# Swapping side chains on a nanobody against a secondary thiamine-phosphate synthase

The target is a bacterial secondary thiamine-phosphate synthase enzyme, or possibly one domain of it.

Target sequence: MHETIYVDTPKGDSLTLITEQVQEVVRDNGIQSGICFLIVPHTTAAITINSYLDPETAQDIVNDVRRLVPTRTDFHHIFDTPADAAGHIKASLIGNNETVLIEEGNLVLGDSQGLFFYDFDGPRRRKVLVKIVKG

Its binding site spans helices, strands and loops, and the binder is a 116-residue nanobody.

Starting design: EVQLVESGGGLVQAGGSLRLSCAASGSISKYTPMGWYRQAPGKQRVVVASIYSFGRKTYSNSVKGRFTISRDNAKNTVYLQMNSLKPEDTAVYYCWLPNETVDYYWGQGTQVTVSS

A model of the two together, with the target as the first chain:
């Protein structure tokens, strides 16, 4: 059994802090110890862990990932726009899952770490699947 | 849109205490952290403390044991209790919160001056 978190994303590429939503799932399920698996079931979105304390870090990530995979007209993707084709590539580079330990009812994260949903084709209402294995 | 109103700054002698407050108004997600940054003259703005709505707190090493962050989620207000103040704590203190994306809101800042 898994829980589902919904994330409403703005236009374009974006990072959305979801740490508190995931912590709420852990708390509401009464989990004290275990493993939290986070899965993004979308081909143009991803999930990552990075600094939430420095807003410029998030902006740098979005800008530099866009620079690494710019929108191009020579993609072989035939069903949608060049922006969508770039989104598939960026989602593959960043990855669609994360794993976080749970101890004493809390996600185990470093002091600067937050969980971010990373969308490459906003605006969208996106999903994150949350699976917790007790242990 | 969010507005942040800071208060509680001032002049205090070394070893003294101050309590900063920041009230946030407007459309605020219950899933947002809040926090404090400071900027000393000639230096970059650096984190002092932050707090998630579920209570997890983070402090810079320079203030651990001396400062306490807390929040009242019903009032959308974050507090910074500053004890055992030192001259190096002299700075403009900024209240901070992100919106749900990378676009961040800042207060106007409140001056804290610690005399020796």
């Amino acid at each position: 059994m898994h829980e589902t978190i919904y994330v409403d994303t703005p236009k374009g590429d974006s990072l959305t802090l979801i740490t508190e939503q995931v912590q709420e799932v852990v708390r509401d399920n009464g989990i004290q110890s275990g493993i939290c698996f986070l899965i993004v079931p979308h081909t143009t979105a991803a999930i990552t862990i990075n600094s939430y304390l420095d807003p410029e870090t998030a902006q740098d990530i979005v800008n530099d990932v866009r620079r690494l995979v710019p929108t191009r007209t020579d993609f072989h993707h035939i069903f949608d726009t060049p922006a969508d084709a770039a989104g598939h590539i960026k989602a593959s580079l960043i990855g669609n899952n994360e794993t976080v330990l749970i101890e004493e009812g809390n996600l185990v994260l470093g002091d600067s770490q937050g969980l971010f949903f990373y969308d490459f084709d906003g605006p969208r209402r996106r999903k994150v699947l949350v699976k917790i294995v007790k242990g | 849109e969010v507005q942040l109103v800071e208060s509680g700054g001032g002049l205090v002698q070394a070893g003294g205490s101050l309590r900063l407050s920041c009230a946030a108004s407007g459309s605020i997600s219950k899933y947002t952290p809040m926090g404090w940054y400071r900027q000393a003259p000639g230096k970059q703005r650096v984190v002092v403390a932050s707090i998630y709505s579920f209570g997890r707190k983070t402090y810079s090493n320079s203030v651990k044991g001396r400062f306490t962050i807390s929040r009242d989620n019903a009032k959308n207000t974050v507090y910074l209790q500053m004890n055992s103040l030192k001259p190096e704590d002299t700075a403009v203190y900024y209240c901070w919160l992100p919106n749900e994306t990378v676009d961040y809101y800042w207060g106007q800042g409140t001056q804290v001056t610690v005399s020796s």

The site includes the target's Leu17 and Tyr52, a helix carrying Glu20 and Glu24, and a loop carrying Asp111. Numbering runs sequentially along each chain, without an antibody scheme, and CDR1 to CDR3 are the nanobody's binding loops. Every structure and binding effect described here is computed rather than measured.

## Step 1: K30T and P33V

Problem: Is the variant with K30T and P33V predicted to be the better binder?

Solution: No, it is predicted to be far worse than the start. In CDR1, Lys30 forms a salt bridge with target Glu24, and Pro33 rests against target Leu17 and Tyr52. The variant cannot be placed reliably, and neither swap can be blamed alone.

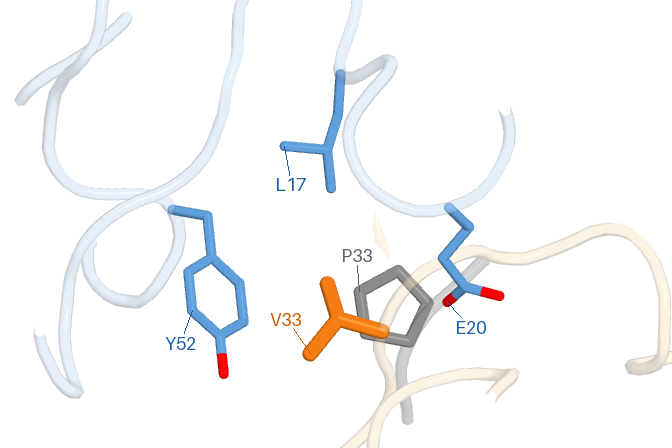
P33V overlaid on the earlier pose, with the old side chain gray, the new one orange, and target Leu17, Glu20 and Tyr52 blue. Each close-up shows one of several predicted models, with close polar atoms joined by dashes; the text goes by what most predictions agree on, which may be fewer bonds.

## Step 2: Y104D

Problem: Should Y104D go into affinity maturation?

Solution: No, it is predicted to undermine binding badly. CDR3's Tyr104 lies against target Pro55, and with aspartate no dependable complex emerges. A small, charged group is probably a poor substitute for a ring against proline.

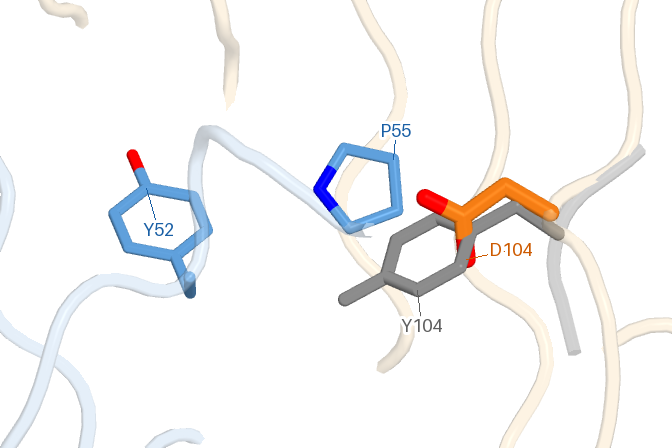
Y104D overlaid on the earlier pose, with target Tyr52 and Pro55.

## Step 3: S50E

Problem: Does S50E gain or lose affinity?

Solution: It loses a great deal of predicted affinity. CDR2's Ser50 hydrogen-bonds to target Tyr52, while the variant's placement is uncertain. Glutamate may be too long for this spot, and its charge costly to bury.

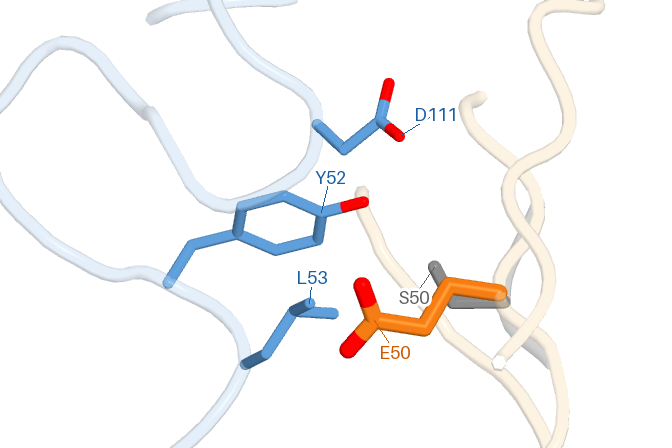
S50E overlaid on the earlier pose, with target Tyr52, Leu53 and Asp111.

## Step 4: R56I

Problem: Does R56I make the nanobody bind more tightly?

Solution: No, modelled binding is far weaker, so the start remains the best design so far. CDR2's Arg56 pairs with target Asp111 and hydrogen-bonds to the backbone of target Leu109. Isoleucine's side chain can do neither, which may explain why no clear binding mode appears.

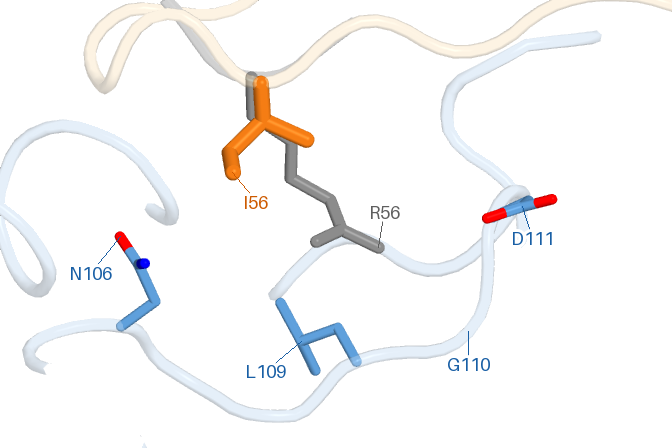
R56I overlaid on the earlier pose, with target Asn106, Leu109, Gly110 and Asp111.

## Step 5: E100Q

Problem: Would you expect E100Q to help engage the target?

Solution: Yes, it is predicted to help, and it is carried forward. CDR3's Glu100 only grazes target Leu15, Thr16 and Leu17. Glutamine hydrogen-bonds to the backbone of target Asp8 and meets target Pro10, while binder Val102 picks up target Gln59. A neutral amide, able to donate hydrogen bonds, plausibly suits this surface better than a carboxylate.

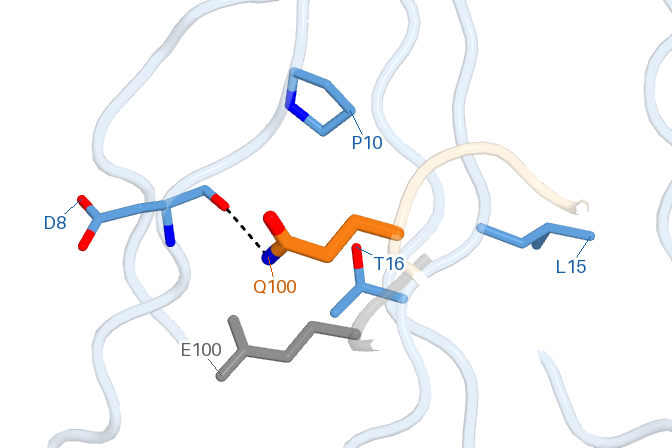
E100Q with target Asp8, Pro10, Leu15 and Thr16.

## Step 6: S50W

Problem: Is S50W predicted to beat the best design so far?

Solution: No, it is predicted to be far worse. Ser50's hydrogen bond to target Tyr52 gives way to a complex too uncertain to interpret. Both glutamate and tryptophan fare badly, suggesting that space here is tight.

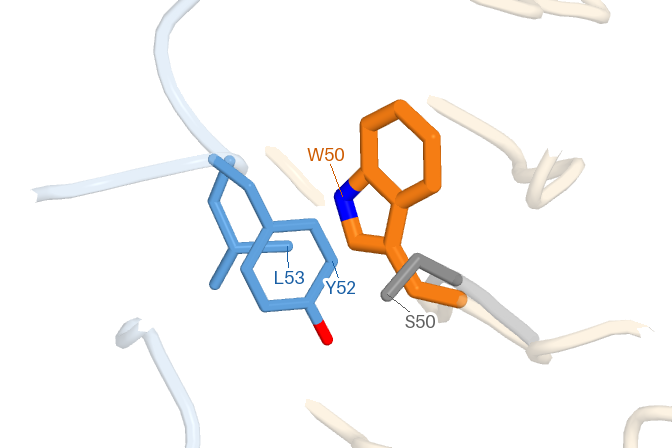
S50W with target Tyr52 and Leu53.

## Step 7: T32K

Problem: Does T32K belong in affinity maturation?

Solution: It is optional, since predicted binding is about the same, and it is left out. Threonine and lysine at this CDR1 position both merely skim target Glu20, so the added charge finds no salt bridge. A new hydrogen bond from binder Tyr52 to the backbone of target Gln113 brings no evident benefit.

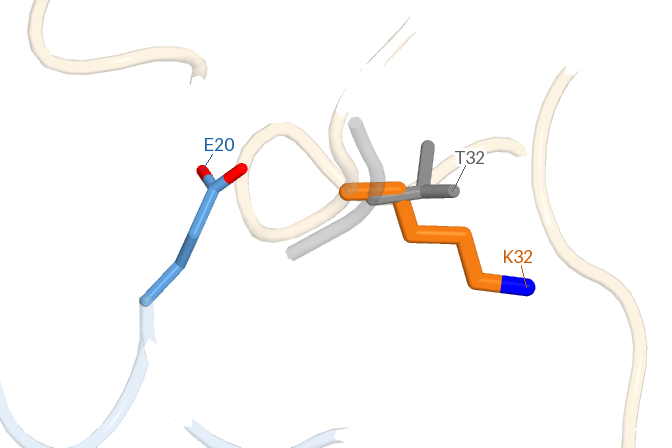
T32K with target Glu20.

## Step 8: Y104H

Problem: Does Y104H raise or lower affinity?

Solution: Neither; predicted affinity is conserved, and tyrosine stays. Histidine keeps the contact with target Pro55 but drops the hydrogen bond Tyr104 now makes to the backbone of target Tyr52. Binder Val102 also leaves target Ala58 and Gln59. Given the aspartate result, a ring against the proline seems to be what matters.

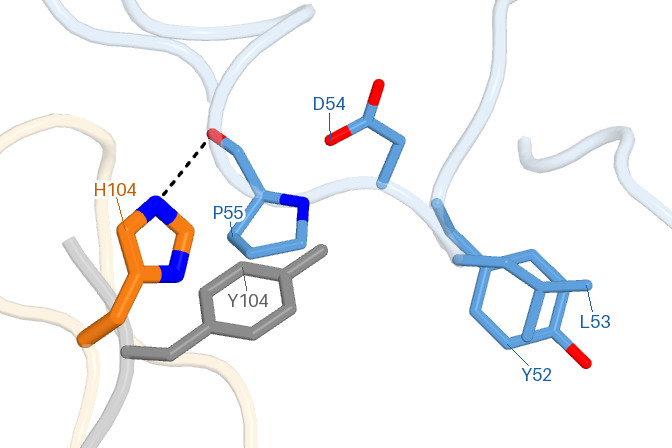
Y104H with target Tyr52, Leu53, Asp54 and Pro55.

## Step 9: S53R and F54L

Problem: Do S53R and F54L together tighten binding?

Solution: Yes, modelled binding is tighter, and both CDR2 swaps are kept. Arg53 retains serine's backbone hydrogen bond to target Glu20 but loses the side-chain one. Phe54 touches target Glu20 and Gln23, whereas Leu54 also reaches Glu24 and Arg27 on that helix and bonds to Glu20 through its backbone.

Elsewhere, binder Gln100 gains a backbone-to-backbone hydrogen bond with target Leu17, and binder Val102 trades target Gln59 for Phe116. The loop may fit the helix better, but the credit belongs to the pair.

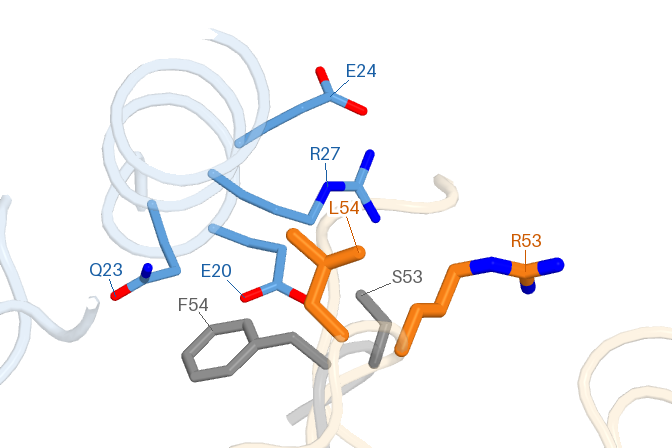
S53R and F54L with target Glu20, Gln23, Glu24 and Arg27.

## Step 10: V102M

Problem: Would you expect V102M to improve engagement?

Solution: No, it is expected to hinder engagement severely. CDR3's Val102 nestles against target Ala58 and Phe116, and the methionine variant has no trustworthy placement. The longer side chain may overfill a space suited to compact valine.

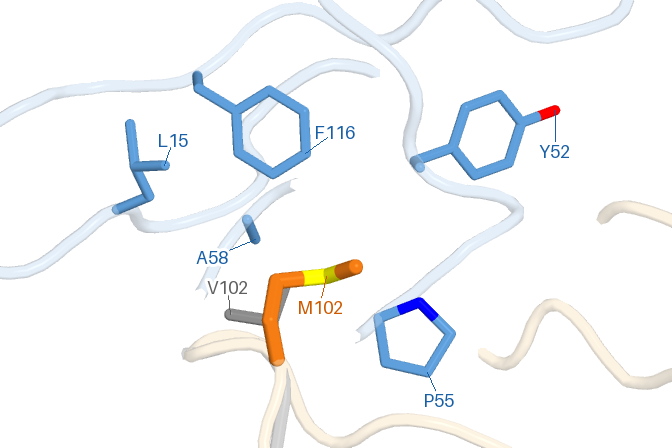
V102M with target Leu15, Tyr52, Pro55, Ala58 and Phe116.

## Step 11: R53G

Problem: Is the R53G variant predicted to bind better?

Solution: No, it is predicted to bind far worse. Glycine loses Arg53's backbone hydrogen bond and hardly reaches target Glu20. Binder Leu54 leaves target Gln23, and binder Gln100 shifts from target Leu17 to Asp8. Contacts gained with target Leu109 and Leu15 do not compensate. Serine and arginine both hold the Glu20 bond, so glycine's flexibility may be loosening the loop.

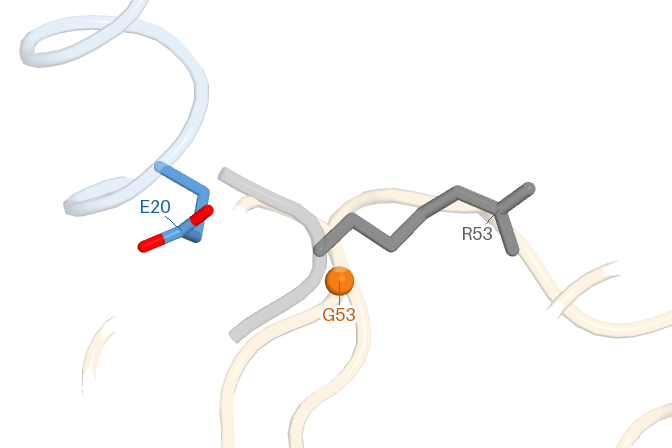
R53G with target Glu20.

## Step 12: P98L

Problem: Should P98L go into affinity maturation?

Solution: Yes, it boosts predicted binding and is carried forward. CDR3's Pro98 makes no lasting contact, whereas leucine settles against target Leu17 and Tyr52. Binder Val102 also gains target Leu15. Covering more of this hydrophobic patch is the likely benefit.

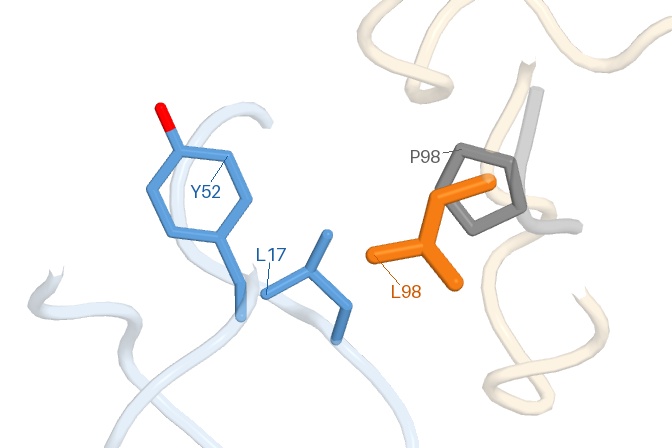
P98L with target Leu17 and Tyr52.

## Step 13: P33Y

Problem: Does P33Y gain or lose affinity against the best design so far?

Solution: It loses predicted affinity. Tyrosine touches target Leu17 and Tyr52 just as proline does, and binder Tyr31 gains target Glu24. However, binder Tyr52 parts from target Tyr52, binder Lys64 loses its salt bridge to target Asp111, and binder Val102 leaves target Ala58. The larger ring may be nudging the interface out of position.

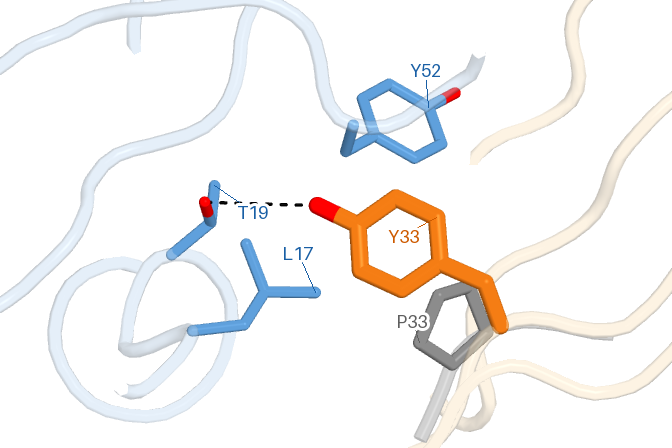
P33Y with target Leu17, Thr19 and Tyr52.

## Step 14: K30Y

Problem: Does the K30Y variant hold the target more tightly?

Solution: No, it is modelled to bind about as tightly, and lysine stays. The salt bridge to target Glu24 becomes a glancing contact, while binder Tyr31 gains Glu24 and binder Val102 loses target Ala58. The salt bridge appears dispensable in this design.

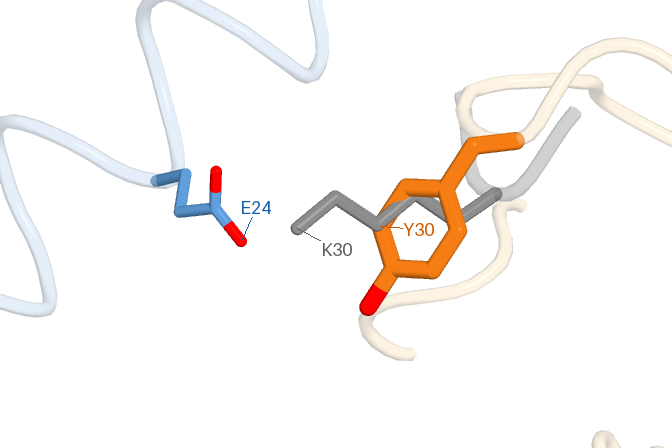
K30Y with target Glu24.

## Step 15: Q100A

Problem: Would you expect Q100A to help this binder?

Solution: No, it is predicted to hinder engagement. Gln100's side chain now hydrogen-bonds to target Gln21 and the backbone of target Leu17. Alanine keeps only the backbone-to-backbone bond with Leu17. The missing side-chain bonds probably outweigh binder Tyr31's added contact with target Glu24.

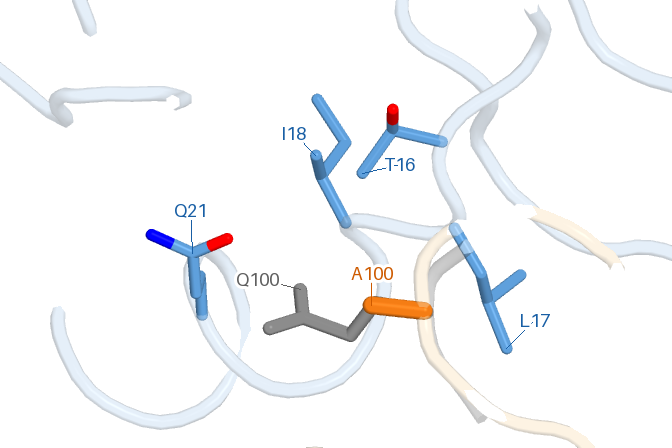
Q100A with target Thr16, Leu17, Ile18 and Gln21.

## Step 16: Q100L

Problem: Is Q100L predicted to give the better binder?

Solution: No, it is predicted to be comparable, and glutamine stays. Like alanine, leucine keeps only the backbone bond, and binder Tyr31 again gains target Glu24. Leucine also leans on target Leu17, so hydrophobic contact seems able to replace glutamine's polar bonds.

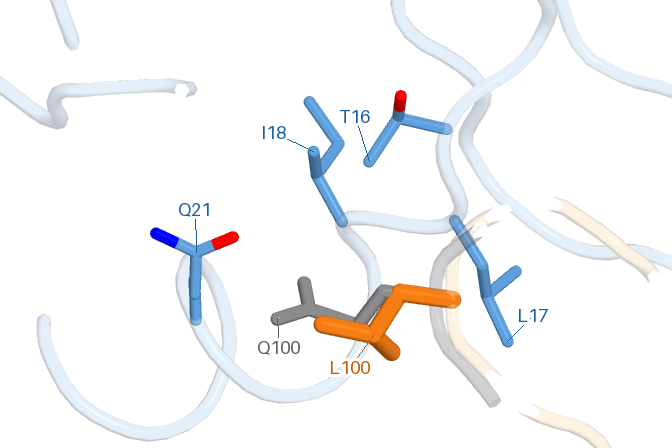
Q100L with target Thr16, Leu17, Ile18 and Gln21.

## Step 17: Y52W

Problem: Does Y52W belong in affinity maturation?

Solution: Yes, it strengthens predicted binding and is kept. The binder's Tyr52, in CDR2, sits against target Thr19, Glu20 and Tyr52. Tryptophan retains these, reaches target Leu17 and hydrogen-bonds to target Tyr52. Its broader ring, with an NH donor, plausibly fits the patch better.

Binder Tyr31, Val102 and Tyr104 gain target Glu24, Thr16 and Tyr52, respectively. The improvement comes even though binder Lys30 and Lys64 lose their salt bridges and binder Leu54 leaves target Arg27.

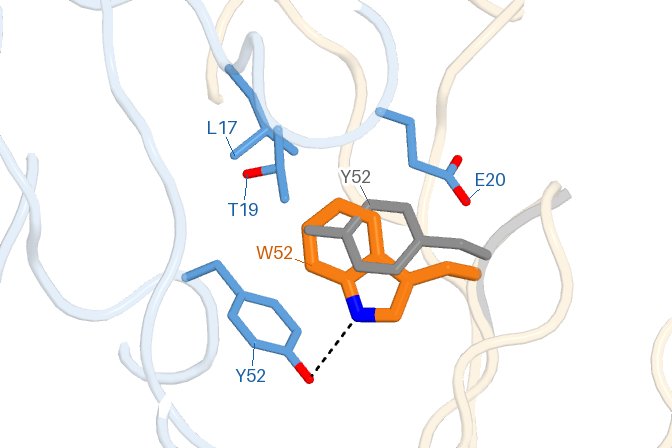
Y52W with target Leu17, Thr19, Glu20 and Tyr52.

## The resulting design

The overall best design carries Y52W, S53R, F54L, P98L and E100Q. It is predicted to bind far better than the start, with a confidently modelled interface.

Final sequence: EVQLVESGGGLVQAGGSLRLSCAASGSISKYTPMGWYRQAPGKQRVVVASIWRLGRKTYSNSVKGRFTISRDNAKNTVYLQMNSLKPEDTAVYYCWLLNQTVDYYWGQGTQVTVSS

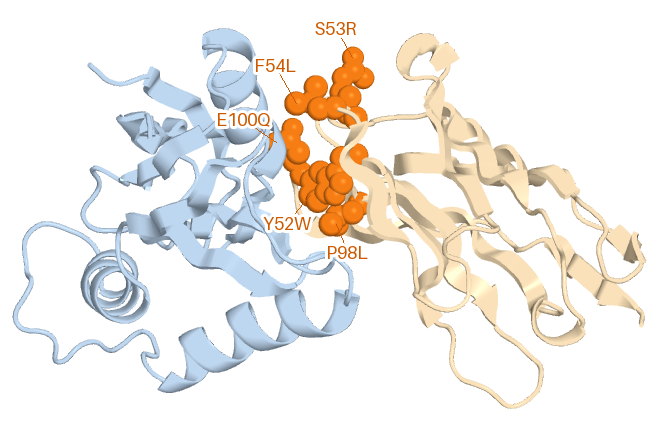
The final complex, with the target pale blue, the binder pale orange, and side chains that differ from the start as orange spheres.

## What this target wants

The predictions favor covering target Leu17 and Tyr52 with hydrophobic side chains: tryptophan at binder position 52 and leucine at 98, alongside compact Pro33 and small, polar Ser50. Along the target's Glu20 helix they favor the binder's Arg53 and Leu54 together, both hydrogen-bonding through their backbones. At the target's Leu109 loop they favor a long hydrogen-bond donor, binder Arg56.

In CDR3, the preference is for an uncharged side chain with some reach at 100 (glutamine or leucine), compact valine at 102, and a ring at 104. Binder positions 30 and 32 look more forgiving. The predictions argue against large side chains at 50, tyrosine at 33, glycine at 53, isoleucine at 56, alanine at 100, methionine at 102, and acidic residues at 100 or 104.